# Editing a nanobody against an XRE family regulator

A phenylalanine sits on one helix of this target, an XRE family transcriptional regulator from Lactobacillales. Glutamates lie near its greasy ring, and a short loop follows with backbone exposed for hydrogen bonding. The starting nanobody was modelled against this patch.

Target sequence, possibly a single domain: MYADKDKIEWLLFESGKSLYEIQKKSGVAATTVADLAHKRSSIERMRFDNAAKLTKLADQLKEEATE

Starting nanobody: EVQLVESGGGVVQPGGSLRLSCVASRITFRLEFVAWYRQTPGNQRDWLATINIGGDTRYADSVKGRFTVSRDNAKNTVYLQMNSLRPEDTALYYCRDNVKGYWGQGTLVTVSS

Computed backbone of the complex, before any changes:
């Protein structure tokens, strides 16, 4: 697993997925996702396992968009 | 149940400006994390800009410098100021609540001489 800040930023701000959908599909807690989106916390300092889950979701969505 | 409502669309000449507004259909629904999209026939909706509750903004490269997203929390309203409009900006414009995923029905912007 890996984490990629740019993919997480794309997911939160550009992907067109709601925070509700992101929490459900990534398994990252709703409060964690909301705090990132509203900049109450930072991607650089989040737990690695959560960052990896968000990155994995971003990869899955980008792959689906190429079909 | 909750819908977003866009307004301010219309017909303008190239180089002109328009200001779009986005409100919620229910007075109790606070607009917190909102994005603007546009769509031309036969194409997917294109992301344009996002604003969060604290006023932080991001823009697609295609509109950066020409479009400005802003908010008025007292009026629970999000705006899209569109300047230096070009014919390729002709589209149906939507706002979307990015927290829950509610969409509006869209407002049409036509840029034509």
């Amino acid at each position: 697993m890996y984490a990629d800040k740019d993919k997480i930023e794309w997911l939160l701000f550009e992907s067109g997925k709601s925070l509700y959908e992101i929490q459900k599909k990534s398994g990252v807690a709703a409060t964690t996702v909301a705090d990132l989106a509203h900049k109450r916390s930072s991607i650089e300092r989040m737990r690695f396992d959560n960052a990896a889950k968000l990155t994995k979701l971003a990869d899955q969505l980008k792959e689906e968009a190429t079909e | 149940e909750v819908q977003l409502v866009e307004s301010g669309g219309g017909v303008v000449q190239p180089g002109g400006s328009l200001r779009l507004s986005c409100v919620a259909s229910r007075i109790t629904f606070r607009l917190e994390f909102v994005a603007w999209y546009r769509q031309t026939p036969g194409n997917q909706r294109d992301w344009l800009a996002t604003i969060n509750i604290g006023g932080d903004t991001r823009y697609a490269d295609s509109v950066k410098g020409r479009f400005t997203v802003s908010r008025d929390n007292a009026k629970n309203t999000v705006y899209l100021q569109m300047n230096s409009l070009r014919p390729e900006d002709t589209a149906l414009y939507y706002c979307r609540d990015n927290v829950k995923g509610y969409w509006g029905q869209g407002t049409l912007v036509t840029v034509s001489s």

Residues are numbered sequentially along each chain, without an antibody numbering scheme. Every structure and effect here came from comparing computer predictions, and none was measured.

## Design 1: positions 58 and 99

This design put glycine in place of Arg58 and leucine in place of Val99. Arg58, in CDR2, had formed salt bridges with the target's Glu9 and Glu14 and rested on its Phe13. Val99, in CDR3, had made backbone-to-backbone hydrogen bonds with the target's Leu19 and Tyr20.

After these edits, the binder was predicted to bind more loosely and could not be placed reliably. Lost charge pairing may have mattered, but the edits were not separated.

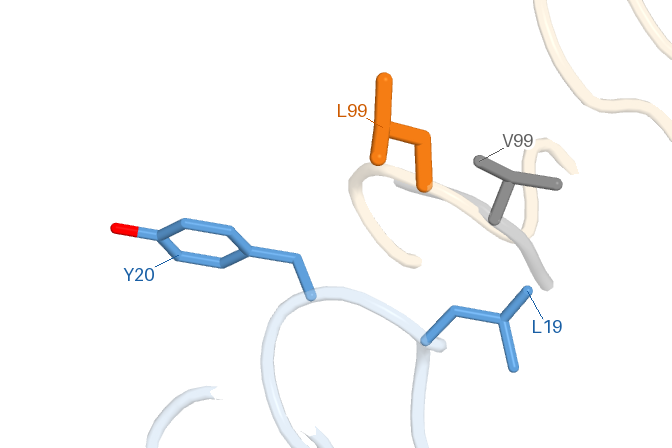
Leucine in place of Val99, with the old side chain gray, the new one orange and the target's Leu19 and Tyr20 blue. Here and below, any dashes link polar atoms that lie close in one sampled model; a bond that most other predictions lack is treated as absent in the text.

## Design 2: positions 33 and 58

Valine went in place of Phe33 and lysine in place of the salt-bridging Arg58. Phe33, in CDR1, had nestled against the target's Leu12, Phe13, Leu19, Ala37 and His38.

Grafting these onto the starting design greatly loosened its predicted grip, leaving no dependable pose. Valine has less reach than phenylalanine, and lysine lacks arginine's flat tip; either could have been responsible.

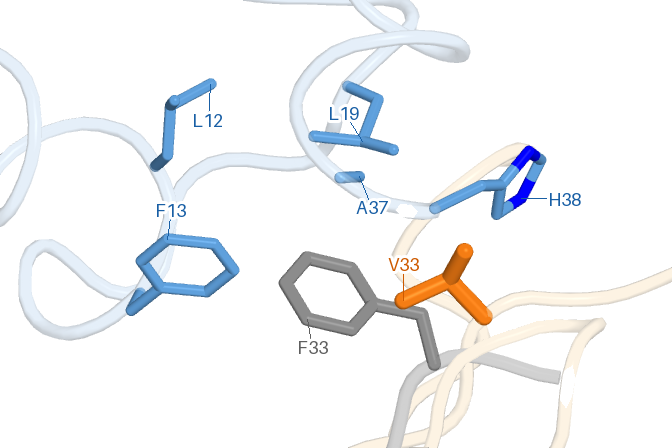
Valine in place of Phe33, with the target's Leu12, Phe13, Leu19, Ala37 and His38.

## Design 3: positions 30 and 100

The edits were serine in place of Arg30, a CDR1 residue with no lasting target contact, and tyrosine in place of Lys100, which grazed the target's Ser18 from CDR3.

Put simply, the pair made the binder stick more tightly in the prediction, and both were kept. Ser30 stayed clear of the target, Tyr100 brushed its Ser18 and Tyr20, and the binder's Arg58 gained packing against Glu9 and Glu14. These light touches did not show which edit helped.

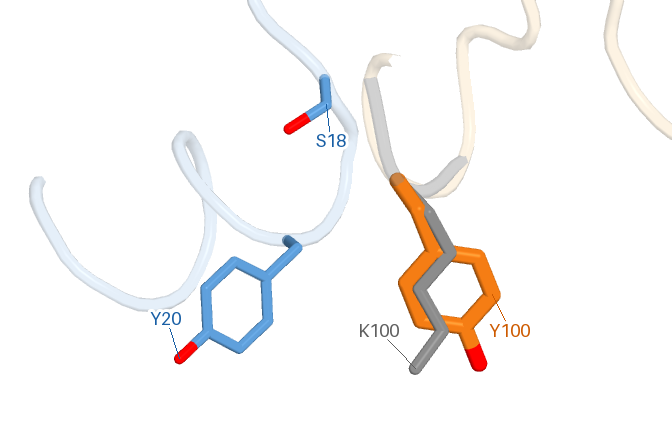
Tyrosine in place of Lys100, with the target's Ser18 and Tyr20.

## Design 4: position 58

Serine went in place of Arg58, which lay against the target's Glu9, Phe13 and Glu14 and paired with both acids.

Relative to the best design so far, this was a much poorer predicted binder, with no trustworthy pose. Serine is short and neutral, so it presumably could neither cover the ring nor balance the charges.

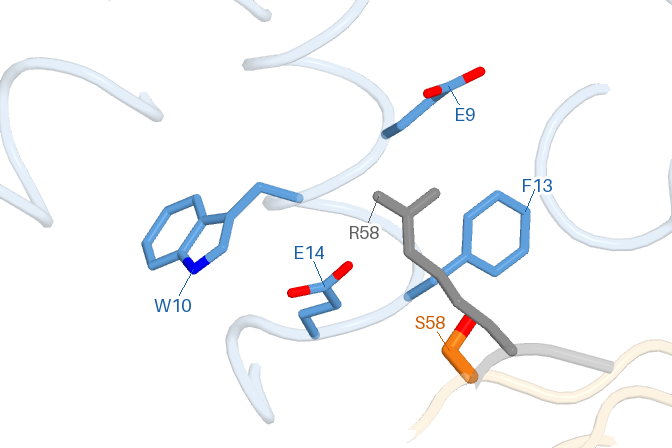
Serine in place of Arg58, with the target's Glu9, Trp10, Phe13 and Glu14.

## Design 5: position 96

This design put histidine in place of Arg96. The CDR3 arginine had pressed on the target's Gly16, hydrogen-bonded to its backbone and formed a salt bridge with Glu21.

With histidine, the binder was expected to bind more readily, and the edit was carried forward. His96 kept the Gly16 contacts without the salt bridge. The binder's framework Tyr37 picked up hydrogen bonds to the backbone of Glu14 and Gly16, while Phe33 lost its packing on Leu12, and Arg58 its packing on the glutamates. A more compact side chain may have let the target's loop settle against the framework.

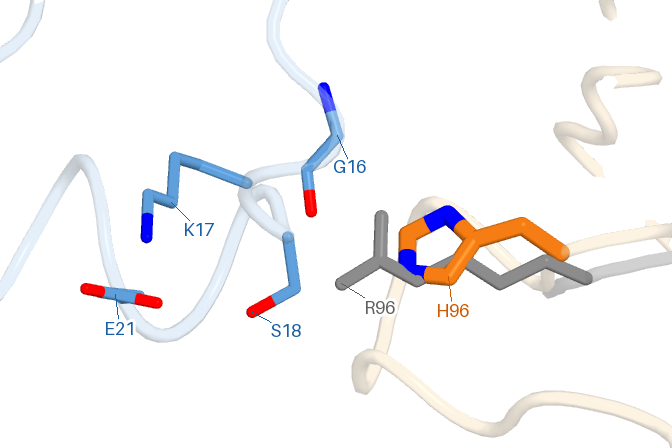
Histidine in place of Arg96, with the target's Gly16, Lys17, Ser18 and Glu21.

## Design 6: positions 52 and 100

Leucine went in place of Asn52 and threonine in place of Tyr100. Asn52, in CDR2, had hydrogen-bonded to the backbone of the target's Ala37 and leaned on His38; Tyr100 had skimmed Ser18.

After these edits, predicted binding was far looser. Leu52 lay against Phe13 and Lys39, Thr100 still skimmed Ser18, and the binder's Phe33 and Ile53 lost hold of His38. Leucine's side chain cannot hydrogen-bond, which may have unseated this edge, though the other edit could share the blame.

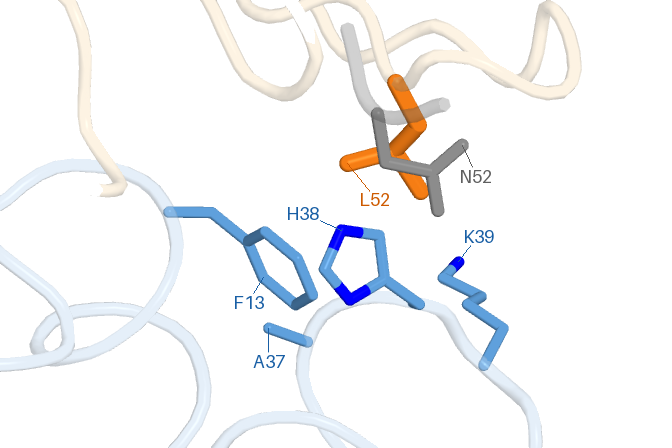
Leucine in place of Asn52, with the target's Phe13, Ala37, His38 and Lys39.

## Design 7: position 100

The edit was aspartate in place of Tyr100, which only grazed the target's Ser18.

Adding it to the best design so far loosened the modelled grip. Asp100 grazed Ser18 too, but the binder's Ile53 lost its backbone hydrogen bond to the target's His38. The local contacts offered little explanation.

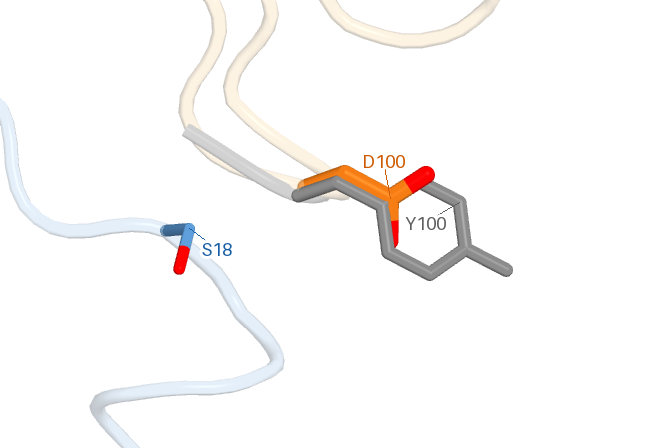
Aspartate in place of Tyr100, with the target's Ser18.

## Design 8: positions 53 and 96

Threonine went in place of Ile53 and arginine in place of His96. Ile53, in CDR2, had held the target's His38 through packing and a backbone hydrogen bond, while His96 sat on Gly16.

In short, the binder was predicted to stick far less tightly. Thr53 hydrogen-bonded to His38 but no longer packed on it. Arg96 kept the Gly16 contacts, yet the binder's Tyr37 lost its bonds to the target's backbone. That mirrored design 5, although the threonine may also have contributed.

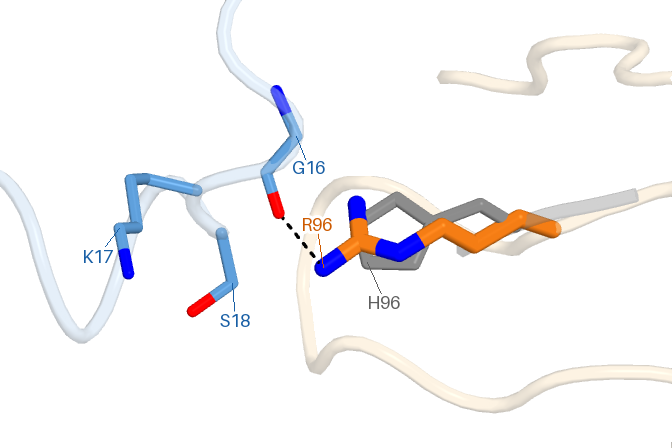
Arginine in place of His96, with the target's Gly16, Lys17 and Ser18.

## Design 9: position 99

This design put tyrosine in place of Val99, whose backbone paired with the target's Leu19 and Tyr20.

Against the best design so far, it was a far poorer binder in the model. Tyr99 rested on Leu19, but the backbone pairing vanished, as did the bond from the binder's Ile53 to His38. The large ring probably kept the backbones apart.

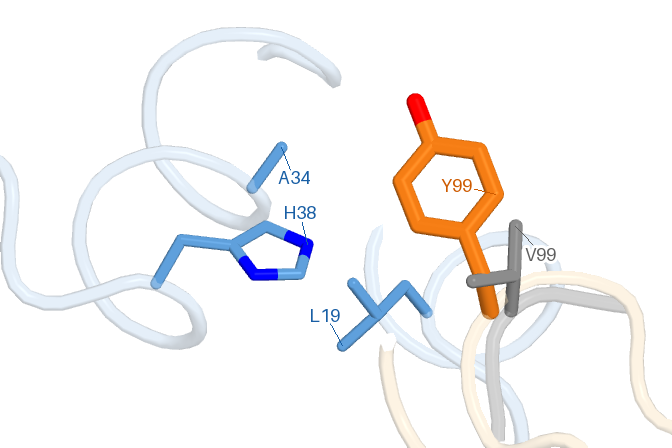
Tyrosine in place of Val99, with the target's Leu19, Ala34 and His38.

## Design 10: position 100

Threonine went in place of Tyr100, this time alone, at the light contact with the target's Ser18.

So edited, the binder was expected to bind less readily. Thr100 packed against the target's Tyr20, while the binder's Ile53 again lost its bond to His38. Since aspartate also fell short, a larger aromatic side chain may have helped position CDR3.

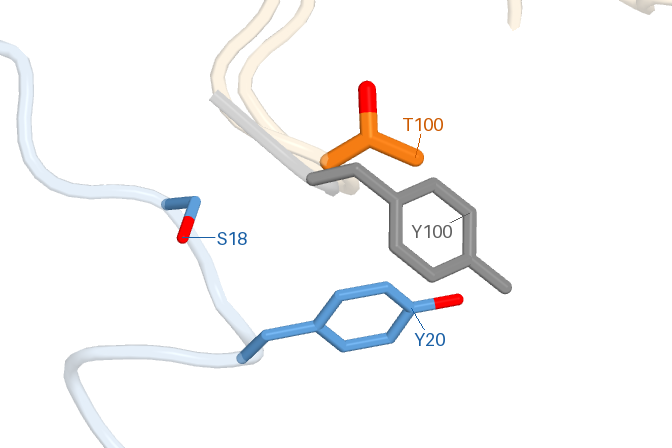
Threonine in place of Tyr100, with the target's Ser18 and Tyr20.

## Design 11: position 50

The edit was isoleucine in place of Thr50, a CDR2 residue that hydrogen-bonded to the backbone of the target's Phe13.

After it, the binder was predicted to bind much more loosely, and its placement became uncertain. Isoleucine adds bulk and has no hydroxyl, so it likely left that backbone group without a partner.

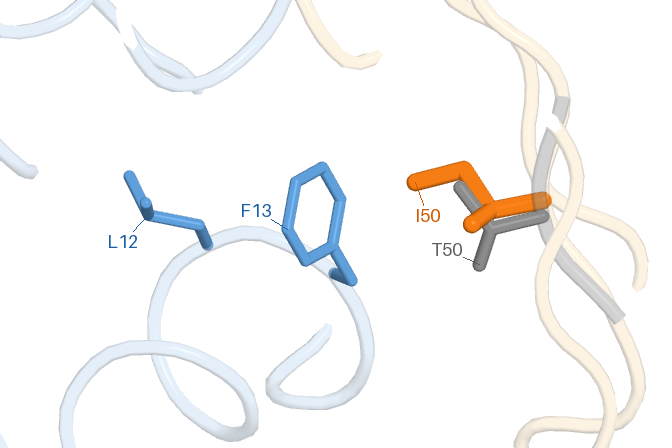
Isoleucine in place of Thr50, with the target's Leu12 and Phe13.

## Design 12: position 99

Threonine went in place of Val99, at the backbone pairing with the target's Leu19 and Tyr20.

Grafting it onto the best design so far improved the predicted grip, and it was kept. Thr99 preserved the same hydrogen bonds. Its valine-like shape probably suited the close approach, but no new contact accounted for the gain.

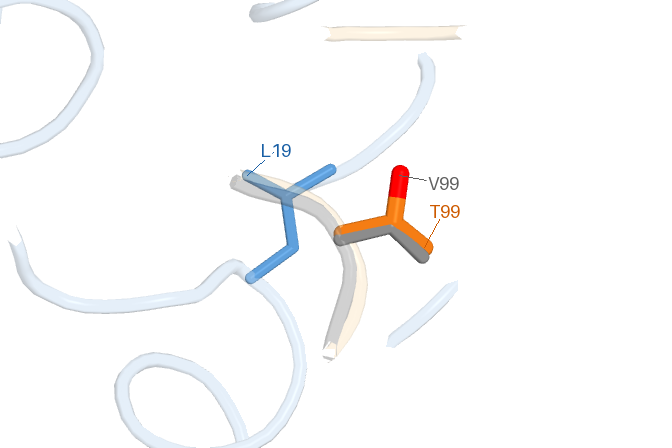
Threonine in place of Val99, with the target's Leu19.

## Design 13: position 98

This design put valine in place of Asn98, a CDR3 residue bonded backbone-to-backbone with the target's Leu19.

Simply put, the modelled binder stuck far less tightly. Val98 kept the bond and even added packing on Leu19, so the contacts did not explain the drop. Asparagine may have supported a loop shape that valine disfavors.

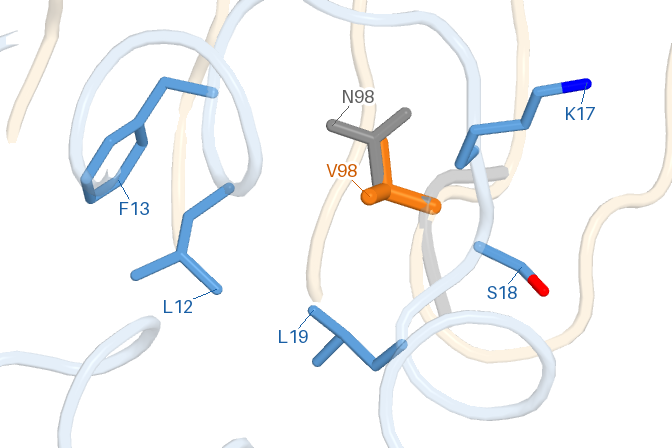
Valine in place of Asn98, with the target's Leu12, Phe13, Lys17, Ser18 and Leu19.

## Design 14: positions 99 and 100

Tyrosine went in place of Thr99 and asparagine in place of Tyr100. Thr99 had paired with the backbone of the target's Leu19 and Tyr20, and Tyr100 had brushed Ser18 and Tyr20.

Compared with the best design so far, this was a much poorer predicted binder. Tyr99 traded the pairing for packing on Leu19, Asn100 brushed only Ser18, and the binder's Ile53 lost its bond to His38. Design 9 suggested that Tyr99 alone could do such damage.

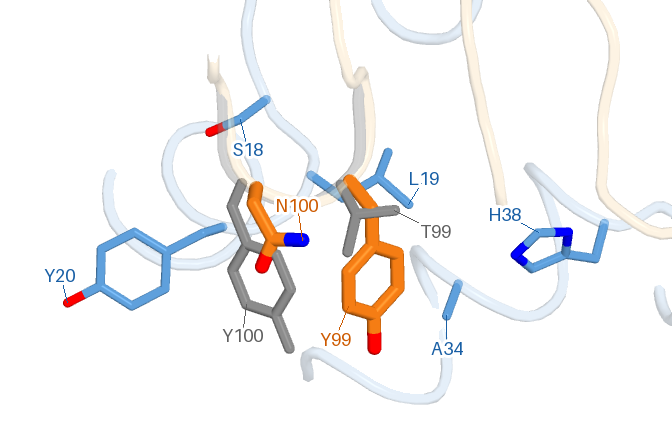
Tyrosine in place of Thr99 and asparagine in place of Tyr100, with the target's Ser18, Leu19, Tyr20, Ala34 and His38.

## Design 15: position 33

The edit was leucine in place of Phe33, which touched the target's Phe13, Leu19, Ala37 and His38.

With leucine, the binder was expected to bind about as before, and Phe33 was retained. Leu33 packed only against Leu19, suggesting that a sizeable hydrophobic side chain could suffice without a ring.

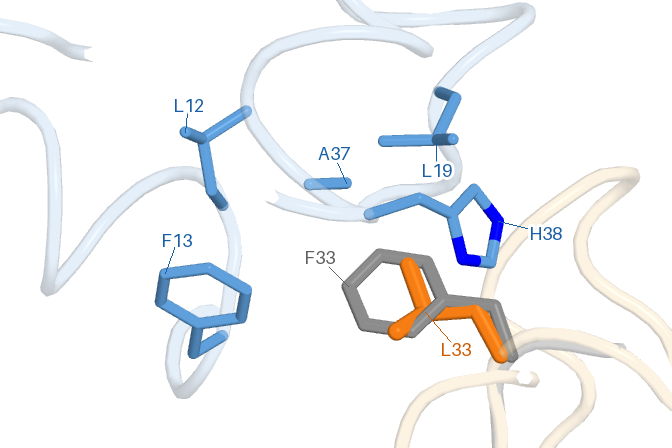
Leucine in place of Phe33, with the target's Leu12, Phe13, Leu19, Ala37 and His38.

## Design 16: position 33

Proline went in place of Phe33, in the same largely hydrophobic patch of the target.

After this edit, predicted binding was far looser and no reliable pose emerged. Proline has less reach than leucine and constrains the backbone, so it may have underfilled the patch or distorted CDR1.

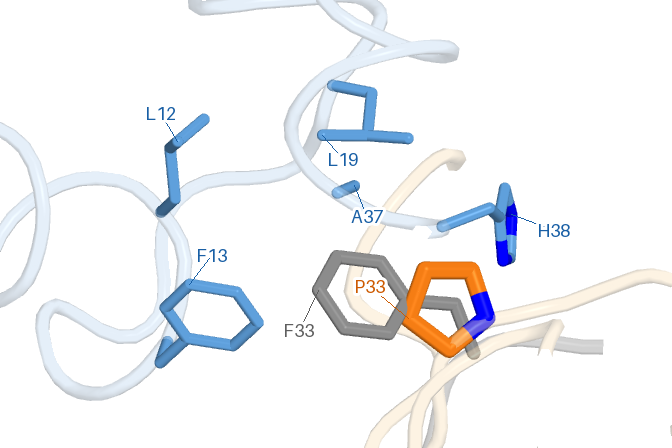
Proline in place of Phe33, laid onto the earlier design's pose, with the target's Leu12, Phe13, Leu19, Ala37 and His38.

## Design 17: positions 99 and 100

Valine went in place of Thr99 and lysine in place of Tyr100, restoring the starting residues where CDR3 met the target's Ser18, Leu19 and Tyr20.

Applying both to the best design so far sharply loosened its computed grip. Val99 paired with Tyr20 but not Leu19, and Lys100 only grazed Ser18. This agreed with designs 3 and 12 without separating the edits.

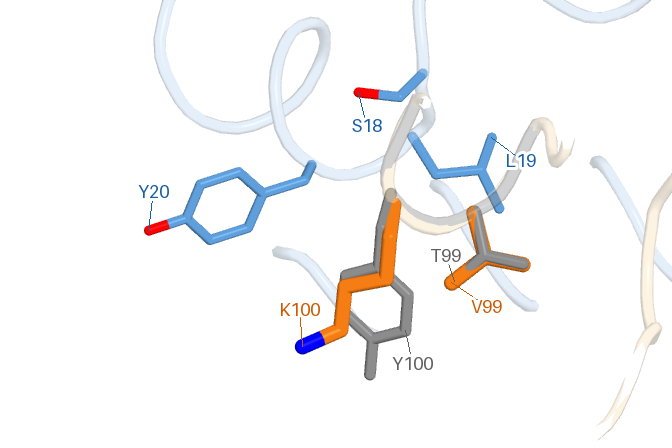
Valine in place of Thr99 and lysine in place of Tyr100, with the target's Ser18, Leu19 and Tyr20.

## Design 18: position 56

This design put serine in place of Asp56, a CDR2 residue lying against the target's Lys39.

In plain terms, the binder was predicted to stick less tightly. Ser56 scarcely reached Lys39. Aspartate's length and negative charge probably suited the lysine better, although no salt bridge had been modelled.

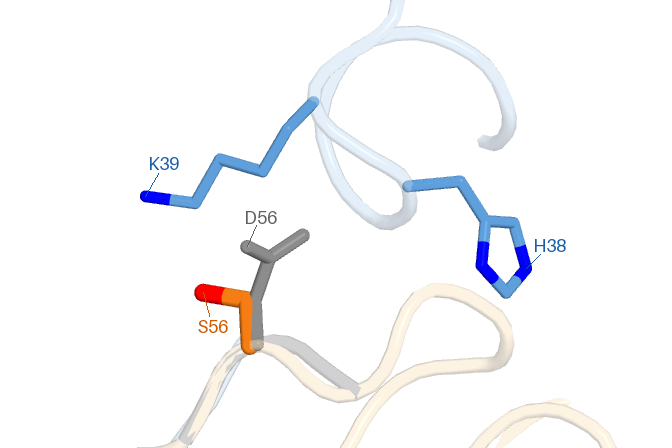
Serine in place of Asp56, with the target's His38 and Lys39.

## What this target wants

The best overall was design 12, carrying Ser30, His96, Thr99 and Tyr100. It was predicted to bind far better than the start, with a confidently modelled interface.

Final nanobody: EVQLVESGGGVVQPGGSLRLSCVASRITFSLEFVAWYRQTPGNQRDWLATINIGGDTRYADSVKGRFTVSRDNAKNTVYLQMNSLRPEDTALYYCHDNTYGYWGQGTLVTVSS

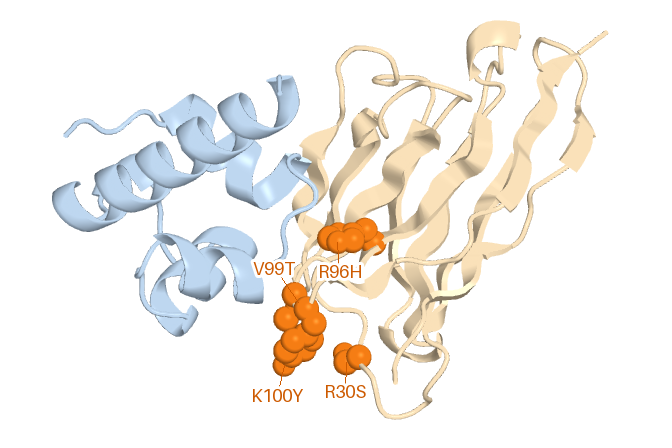
The final complex, with the target pale blue, the binder pale orange and side chains that differ from the start as orange spheres.

Around the target's Phe13, the predictions favored arginine at binder position 58 to meet Glu9 and Glu14, and a sizeable hydrophobic residue, phenylalanine or leucine, at 33 against Leu19. Threonine at 50 hydrogen-bonded to the target's backbone, as did the framework's Tyr37 and Trp47, which were never varied.

Along the target's stretch from Gly16 to Tyr20, they favored compact histidine at 96, asparagine at 98, small branched threonine at 99 and tyrosine at 100. Beside the target's Ala37, His38 and Lys39, they favored aspartate at 56, with Asn52 and Ile53 less certain because each was changed only in a pair.

The predictions argued against serine at 58 or 56, proline at 33, a bulky ring at 99, small polar residues at 100, and hydrophobic replacements at 50 or 98. Added packing did not make up for lost backbone hydrogen bonds.